The target was the EH domain of UBA domain-containing protein 8 from Schizosaccharomyces pombe: DRSNFYQLFSKIDNENKGYIVGGEAVPFFMASHLDSEELARIWDTVDTQDRGYIDKDEFAVAMEIIKLRLSGKSLASILAYDDNPTEPTMQQNLVSDDT

The starting design was a helical minibinder of 94 residues: SNNMTPEENEKEKKEILKKLDELLKELEELMEKAKKEPKISGKDLLWQFEVKIHMLELRKKLLRTGEVTPRVIRRHERIVRAYEEISKKVRKKL

Folding the sequences together gives this model.
Amino acid sequence: DRSNFYQLFSKIDNENKGYIVGGEAVPFFMASHLDSEELARIWDTVDTQDRGYIDKDEFAVAMEIIKLRLSGKSLASILAYDDNPTEPTMQQNLVSDDT
Amino acid sequence: SNNMTPEENEKEKKEILKKLDELLKELEELMEKAKKEPKISGKDLLWQFEVKIHMLELRKKLLRTGEVTPRVIRRHERIVRAYEEISKKVRKKL
Repeated sequence: DRSNFYQLFSKIDNENKGYIVGGEAVPFFMASHLDSEELARIWDTVDTQDRGYIDKDEFAVAMEIIKLRLSGKSLASILAYDDNPTEPTMQQNLVSDDT
Repeated sequence: SNNMTPEENEKEKKEILKKLDELLKELEELMEKAKKEPKISGKDLLWQFEVKIHMLELRKKLLRTGEVTPRVIRRHERIVRAYEEISKKVRKKL
């Protein structure tokens, strides 16, 4: 699967820059049909230097996380984070009273 | 339970729909600028999509049901706050 993700990266990075920006990567993340909130957490996890763009290895890790999530594992389990959130309040502001 | 009169409900419904339409227009314009700016993280682009989805879902629900419940009001307030937060963050980087 890693090799397949590298090939996909090359197609997205058609200028061969060695990285892809959010506007290039996000459509492929959205194709998973995962919630945008979960995808944003995945982006933040793999963009470890907070550069706003990702290289092929970071992209491949993101795609691996997405694949695990689609297999039924929770994001918290995959990312091994505490359910006690330290994330921005923006995410909490979107949570419906109905959830 | 919903204690609004039909007249109060219709007025509040119209106010919410008008605000949502205004914010959707502003958000779509902001999203077009943001996707062209390399400094805007994919995280922030995804949050803009999330806010847009919530706006559209509430708008659709309100148009279908016509009922402004306390739950609708709370969801609307949260959407407005979420928009204000992401808009400020994104505009700062543009």

The site on the target included a hydrophobic patch, formed by Val26, Phe29, Met30, Leu39, Ala40 and Trp43, with acidic Glu37 and Asp44 alongside. It also took in a helical stretch bearing Met90 and Leu94, and a tail ending in Asp97, Asp98 and Thr99. All structures and outcomes were computed rather than measured, with changes in binding reflecting how a structure prediction model rated each variant's interface.

## Round 1: positions 53 and 88

Asparagine in place of the binder's Ile53, with glutamate in place of Lys88, was predicted to strengthen binding, and this variant became the current lead. Unlike the starting design, it docked convincingly. Yet neither Asn53 in helix 2 nor Glu88 in helix 3 touched the target consistently, so the contacts did not explain the gain.

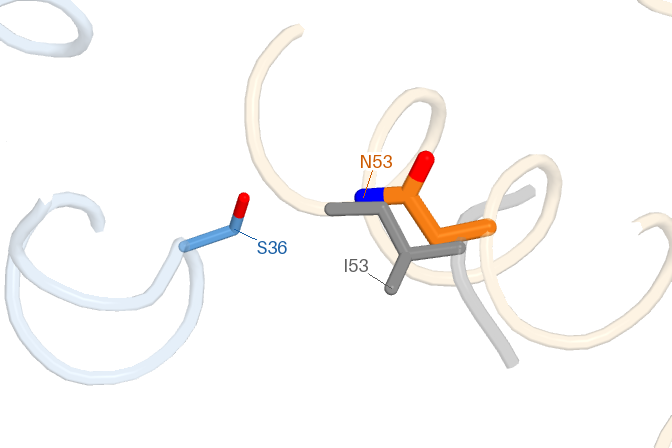
Asparagine in place of Ile53 near target Ser36, with the old side chain gray, the new one orange and the target blue. Only one of the repeated predictions is pictured each time, with dashes for its possible hydrogen bonds; the text goes by what most predictions agree on, which may be fewer bonds.

## Round 2: positions 43 and 47

Tryptophan in place of Lys43 and tyrosine in place of Trp47, both in helix 2, scored far below the current lead. Lys43 had lain against target Ala40 and Trp43 and formed a salt bridge with Asp44, while Trp47 had met target Gln91 and Leu94. The variant could not be placed reliably. Losing the charge pair may have contributed, but neither edit was tested alone.

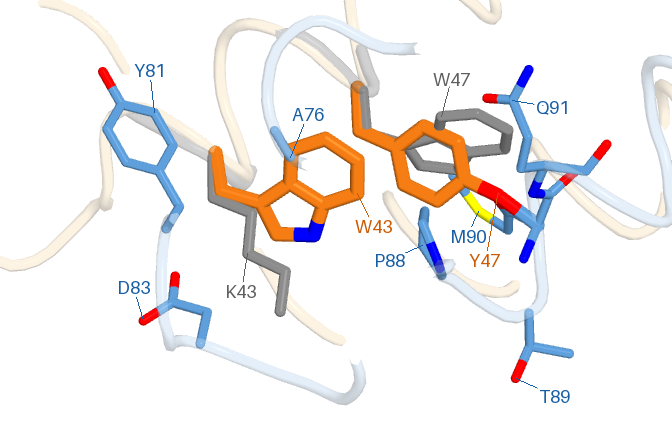
Tyrosine in place of Trp47 and tryptophan in place of Lys43, with the old binder overlaid on the new pose near target Tyr81, Met90 and Gln91.

## Round 3: positions 40 and 78

With arginine in place of Ile40 and asparagine in place of Arg78, the predicted effect was negative. Loop residue Ile40 had only grazed target Gly22 and Gly52, whereas Arg78 in helix 3 had paired with target Asp97. A short, neutral asparagine cannot make that salt bridge, though either edit could explain why the docking became uncertain.

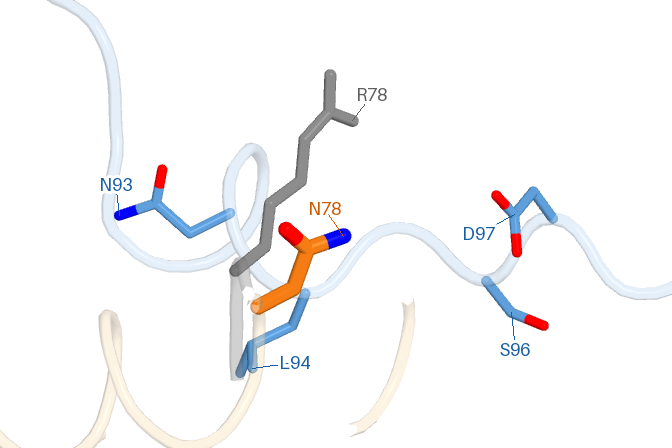
Asparagine in place of Arg78, with target Leu94 and Asp97.

## Round 4: positions 40 and 46

Valine in place of Ile40 and phenylalanine in place of Leu46 left predicted binding about the same, and neither was kept. Valine skimmed the same glycines. From helix 2, Leu46 had nestled among target Val26, Met30, Leu39 and Ala40, and the ring reached Phe29 and Trp43 as well. The patch apparently had room for a larger hydrophobic group without rewarding it.

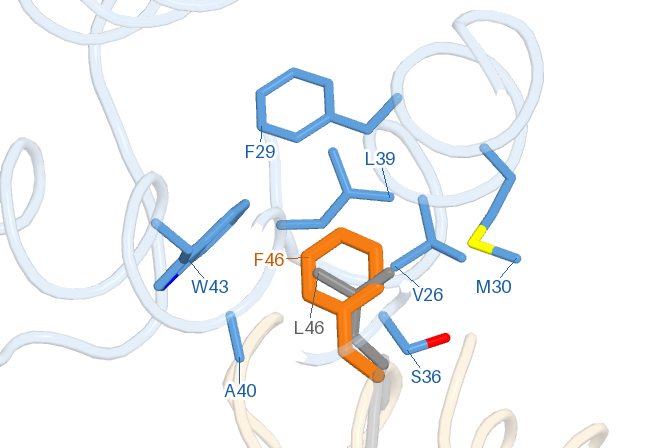
Phenylalanine in place of Leu46 among target Val26, Phe29, Met30, Leu39 and Trp43.

## Round 5: position 57

Arginine in place of Glu57 scored level with the current lead and was set aside. The glutamate, in helix 2, had no regular partner, while arginine formed a salt bridge with target Asp98. Exposed charge pairs often yield little because water competes for both groups, which may have applied here.

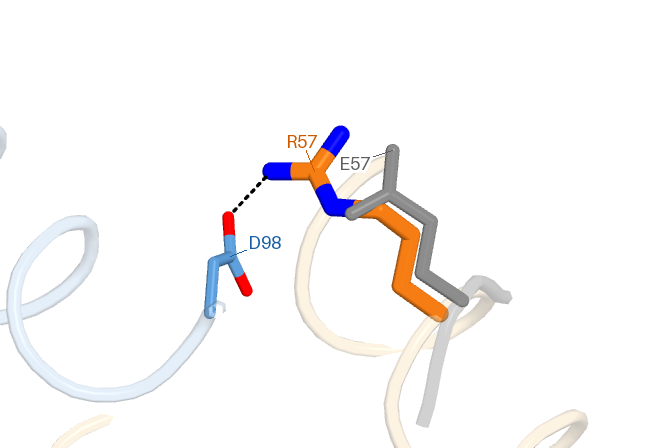
Arginine in place of Glu57, with target Asp98.

## Round 6: positions 42 and 79

Tryptophan in place of Gly42, together with methionine in place of Ile79, was expected to hurt. Gly42 in helix 2 had sat just within reach of target Gly22, Val26, Trp43 and Gly52, and Ile79 in helix 3 had brushed target Leu94. No dependable complex emerged afterward. An indole at such a close approach could have forced the surfaces apart, although the methionine was not ruled out.

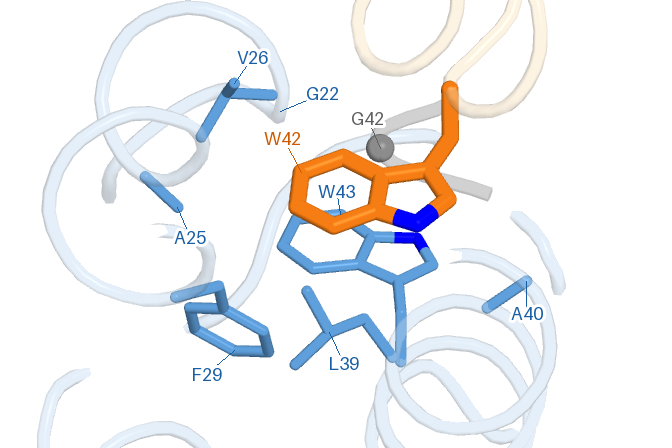
Tryptophan in place of Gly42, with target Gly22, Val26 and Trp43.

## Round 7: positions 71 and 86

Glutamine in place of Arg71 and tyrosine in place of Ile86, both in helix 3, had a neutral predicted effect and were not retained. Gln71 rested on target Thr99, where arginine had made no lasting contact. Tyrosine met target Met90 just as isoleucine had, suggesting that either could supply the nonpolar surface.

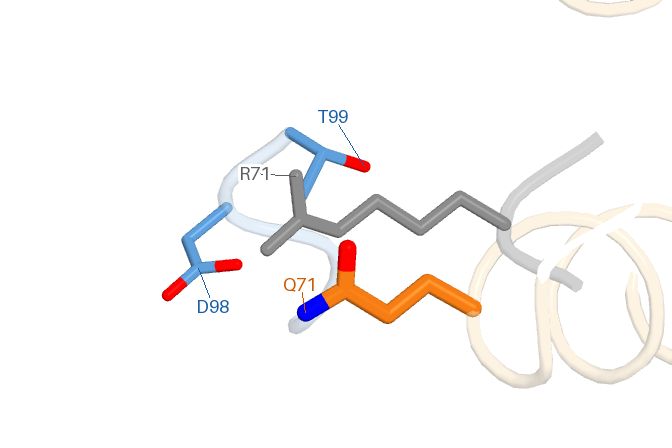
Glutamine in place of Arg71, with target Asp98 and Thr99.

## Round 8: position 51

Leucine in place of Val51 was expected neither to help nor to hurt, so the current lead stood. Both side chains made only glancing contact from helix 2 with target Leu94, so the extra carbon probably buried little. New hydrogen bonds elsewhere, including one from binder His54 to target Asp98, brought no net advantage.

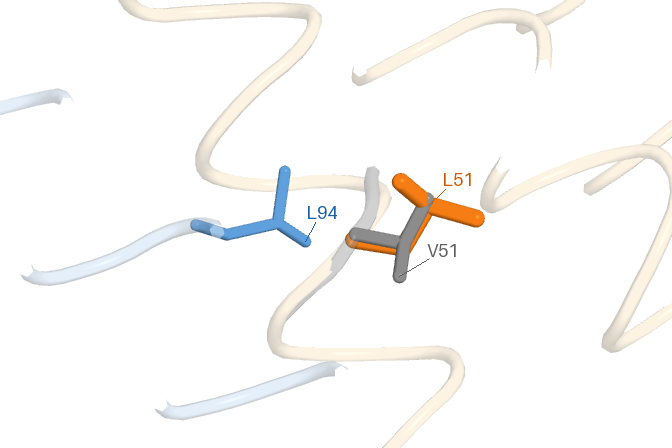
Leucine in place of Val51 beside target Leu94.

## Round 9: position 47

Lysine in place of Trp47 was expected to enhance affinity and was carried forward. The indole had leaned on target Gln91 and Leu94, while lysine found no consistent partner. Positive charge might have suited the acidic surroundings in this design, but the direct contacts did not account for the improvement.

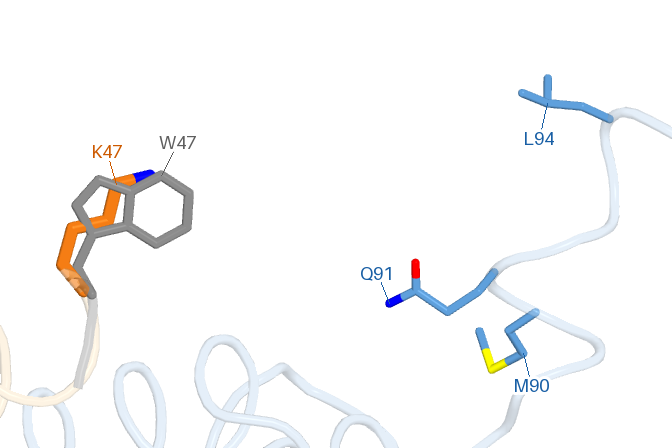
Lysine in place of Trp47, with target Met90, Gln91 and Leu94.

## Round 10: position 40

Valine in place of Ile40, now alone, scored about the same as the current lead and was not adopted. Both residues lightly touched target Gly22 and Gly52 from the loop, so isoleucine's additional methyl group seemed dispensable.

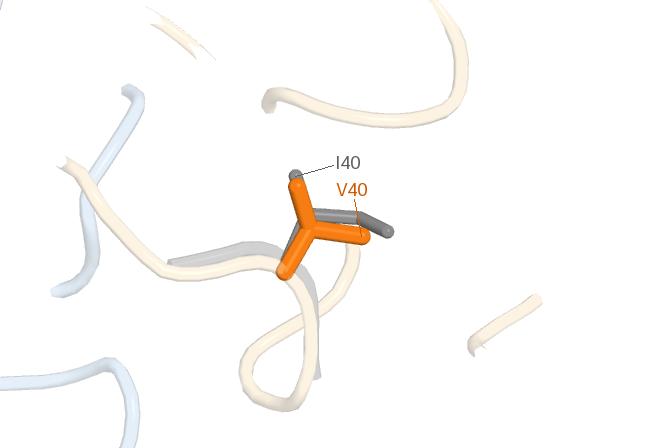
Valine in place of Ile40, with no target residue near enough to draw.

## Round 11: positions 45 and 49

Glutamine in place of Leu45 and threonine in place of Phe49 were predicted to weaken binding. Both original helix 2 residues had covered target Val26, and neither replacement did. Gln45 still met target Gly22, and Thr49 kept target Met30 while adding Ser36. Binder Ser41 also lost its hydrogen bond to target Trp43. That loss and the poorer cover over the valine were both plausible costs.

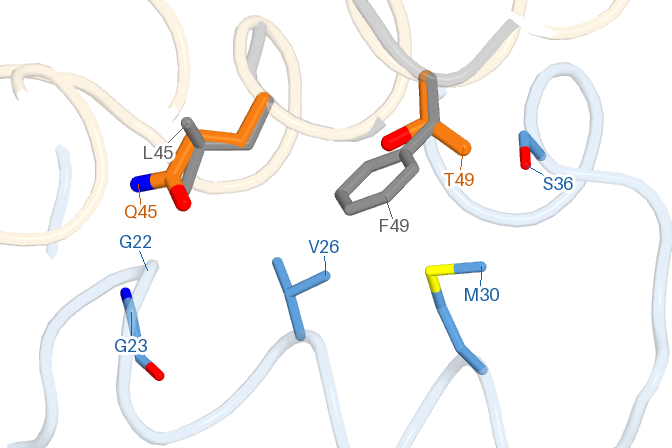
Glutamine in place of Leu45 and threonine in place of Phe49, with the old binder overlaid on the new pose near target Gly22, Val26, Met30 and Ser36.

## Round 12: position 46

Valine in place of Leu46 was expected to reduce affinity sharply. Leucine had reached target Val26, Met30, Leu39 and Ala40, but with valine the binder had no well-defined position. Since phenylalanine had been tolerated, the likely problem was that the shorter, beta-branched side chain could not fill the patch.

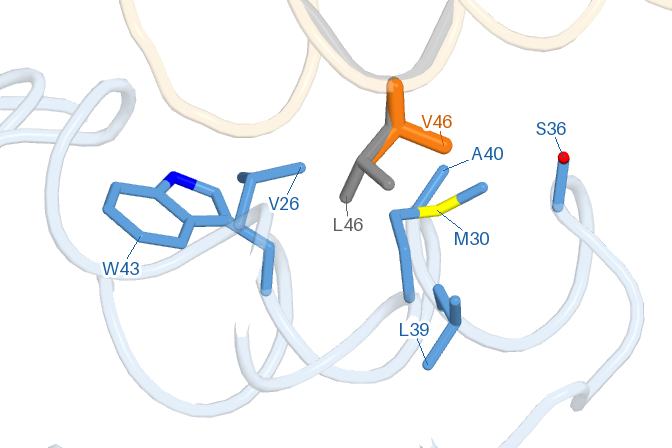
Valine in place of Leu46 among target Val26, Met30, Leu39 and Ala40.

## Round 13: positions 40 and 50

For valine in place of Ile40 with alanine in place of Glu50, the predicted effect was positive, and both entered the current lead. Glu50 in helix 2 had pressed a negative charge against target Glu37, whereas alanine fitted against Ser36 and Glu37 without one. Valine kept the same faint contacts and had been neutral alone, so relief of repulsion was the likeliest explanation.

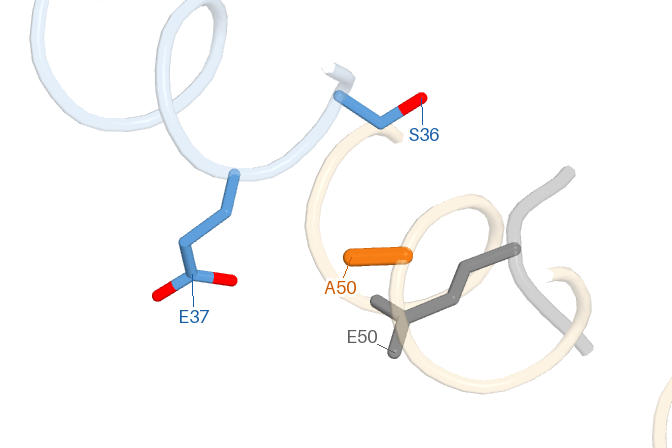
Alanine in place of Glu50, with target Ser36 and Glu37.

## Round 14: positions 41 and 75

Glutamine in place of Ser41 and histidine in place of Arg75 were predicted to weaken binding greatly. From the loop, Ser41 had hydrogen-bonded to target Trp43 and tucked against Gly52, while Arg75 in helix 3 had scarcely reached target Asp97. The variant lacked a trustworthy binding mode. Glutamine may have been too long for the serine's niche, but the two effects were not separated.

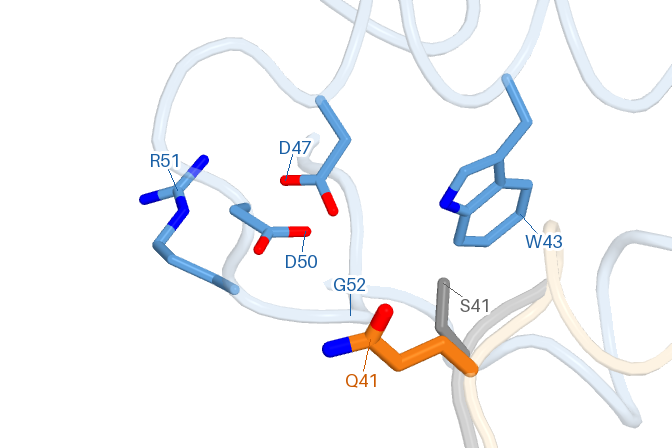
Glutamine in place of Ser41, with target Trp43, Asp47 and Gly52.

## Round 15: position 54

Phenylalanine in place of His54 scored slightly below the current lead. The histidine, in helix 2, had contacted target Leu94 and Val95 and hydrogen-bonded to the Leu94 backbone. Phenylalanine lay against target Glu37 instead. Its ring cannot make that hydrogen bond, which probably explained the small penalty.

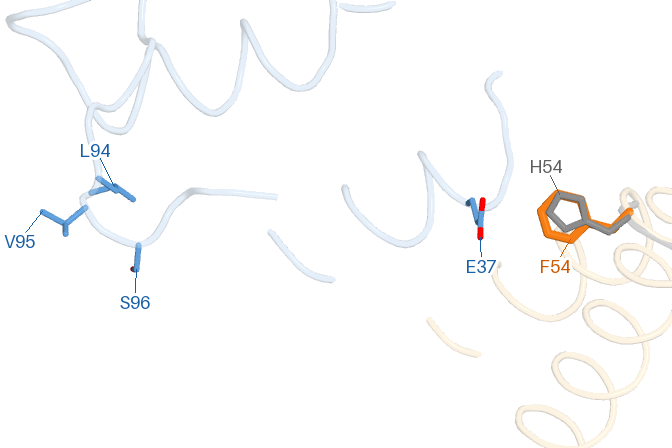
Phenylalanine in place of His54, with target Glu37, Leu94 and Val95.

## Round 16: positions 47 and 49

Tryptophan in place of Lys47, with glutamine in place of Phe49, was expected to help, and the pair was kept. Lysine had hardly reached target Ala40, but the restored tryptophan spanned Glu37, Ala40, Met90, Gln91 and Leu94. Gln49 preserved phenylalanine's contact with target Met30 and added Ser36, a mixed surface that might suit its methylenes and amide. This round could not assign the gain to either edit.

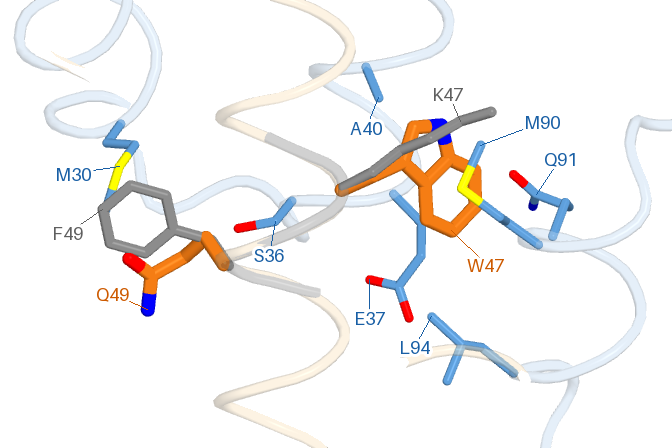
Tryptophan in place of Lys47 and glutamine in place of Phe49, with target Met30, Ser36, Glu37, Met90 and Leu94.

## Round 17: positions 47 and 84

Lysine in place of Trp47 and arginine in place of Glu84 made little difference to predicted binding, leaving the current lead unchanged. Lysine traded tryptophan's broad contacts for one with target Glu87, and position 84 in helix 3 stayed unengaged. Unless the arginine compensated indirectly, the indole mattered less than its footprint suggested.

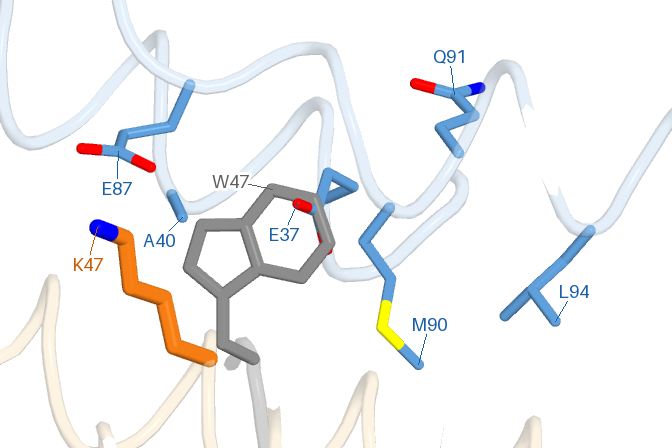
Lysine in place of Trp47, with target Glu37, Glu87, Met90 and Leu94.

## Round 18: position 12

Valine in place of Glu12 scored on a par with the current lead and was not kept. Neither side chain engaged the target from helix 1, consistent with a position outside the interface.

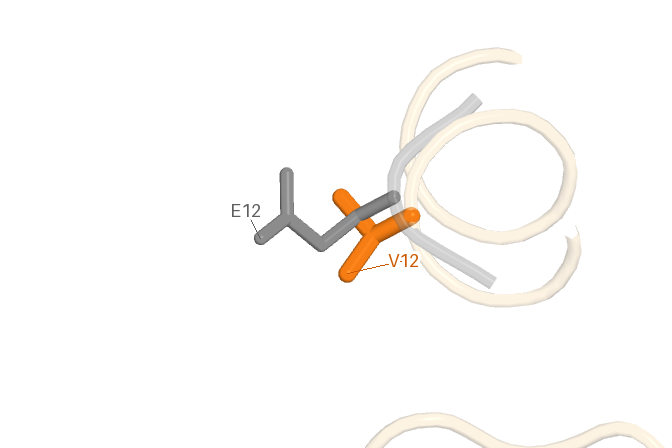
Valine in place of Glu12, with no target residue close enough to show.

## What the predictions favored

The best design came from round 16 and scored far above the start: SNNMTPEENEKEKKEILKKLDELLKELEELMEKAKKEPKVSGKDLLWQQAVKNHMLELRKKLLRTGEVTPRVIRRHERIVRAYEEISEKVRKKL

It differed by Val40, Gln49, Ala50, Asn53 and Glu88, and its interface was predicted with confidence.

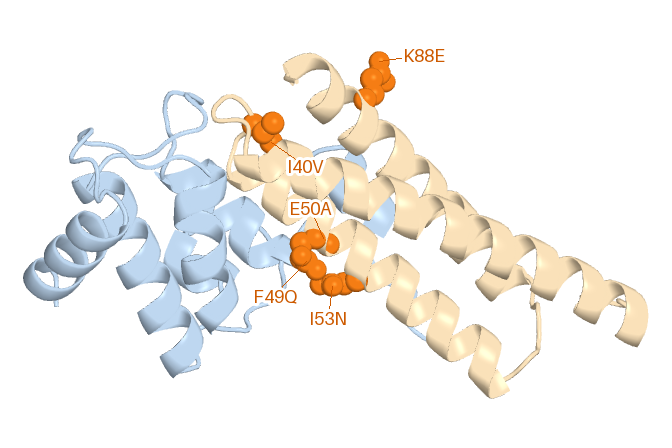
The final complex, with the target pale blue, the binder pale orange and side chains that differ from the start as orange spheres.

The predictions favored an interface built around binder helix 2, with a hydrophobic residue of at least leucine's size at position 46 and Leu45 beside it over target Val26. They preferred small, uncharged Ala50 opposite target Glu37 and, mildly, a hydrogen-bonding histidine at position 54. Position 49 accepted glutamine, while the choice between tryptophan and lysine at 47 depended on context. On helix 3, Ala82 and Ile86 covered target Leu94 and Met90, and Arg71 hydrogen-bonded to the backbone of the target's tail.

Paired edits argued more tentatively for keeping binder Ser41 and Gly42 small, and for positive charges at Lys43 and Arg78 facing target Asp44 and Asp97. By these predictions, the clearest things to avoid were shortening Leu46 and placing an acid at position 50, followed by crowding positions 41 and 42, breaking those salt bridges, or making positions 45 and 49 polar together.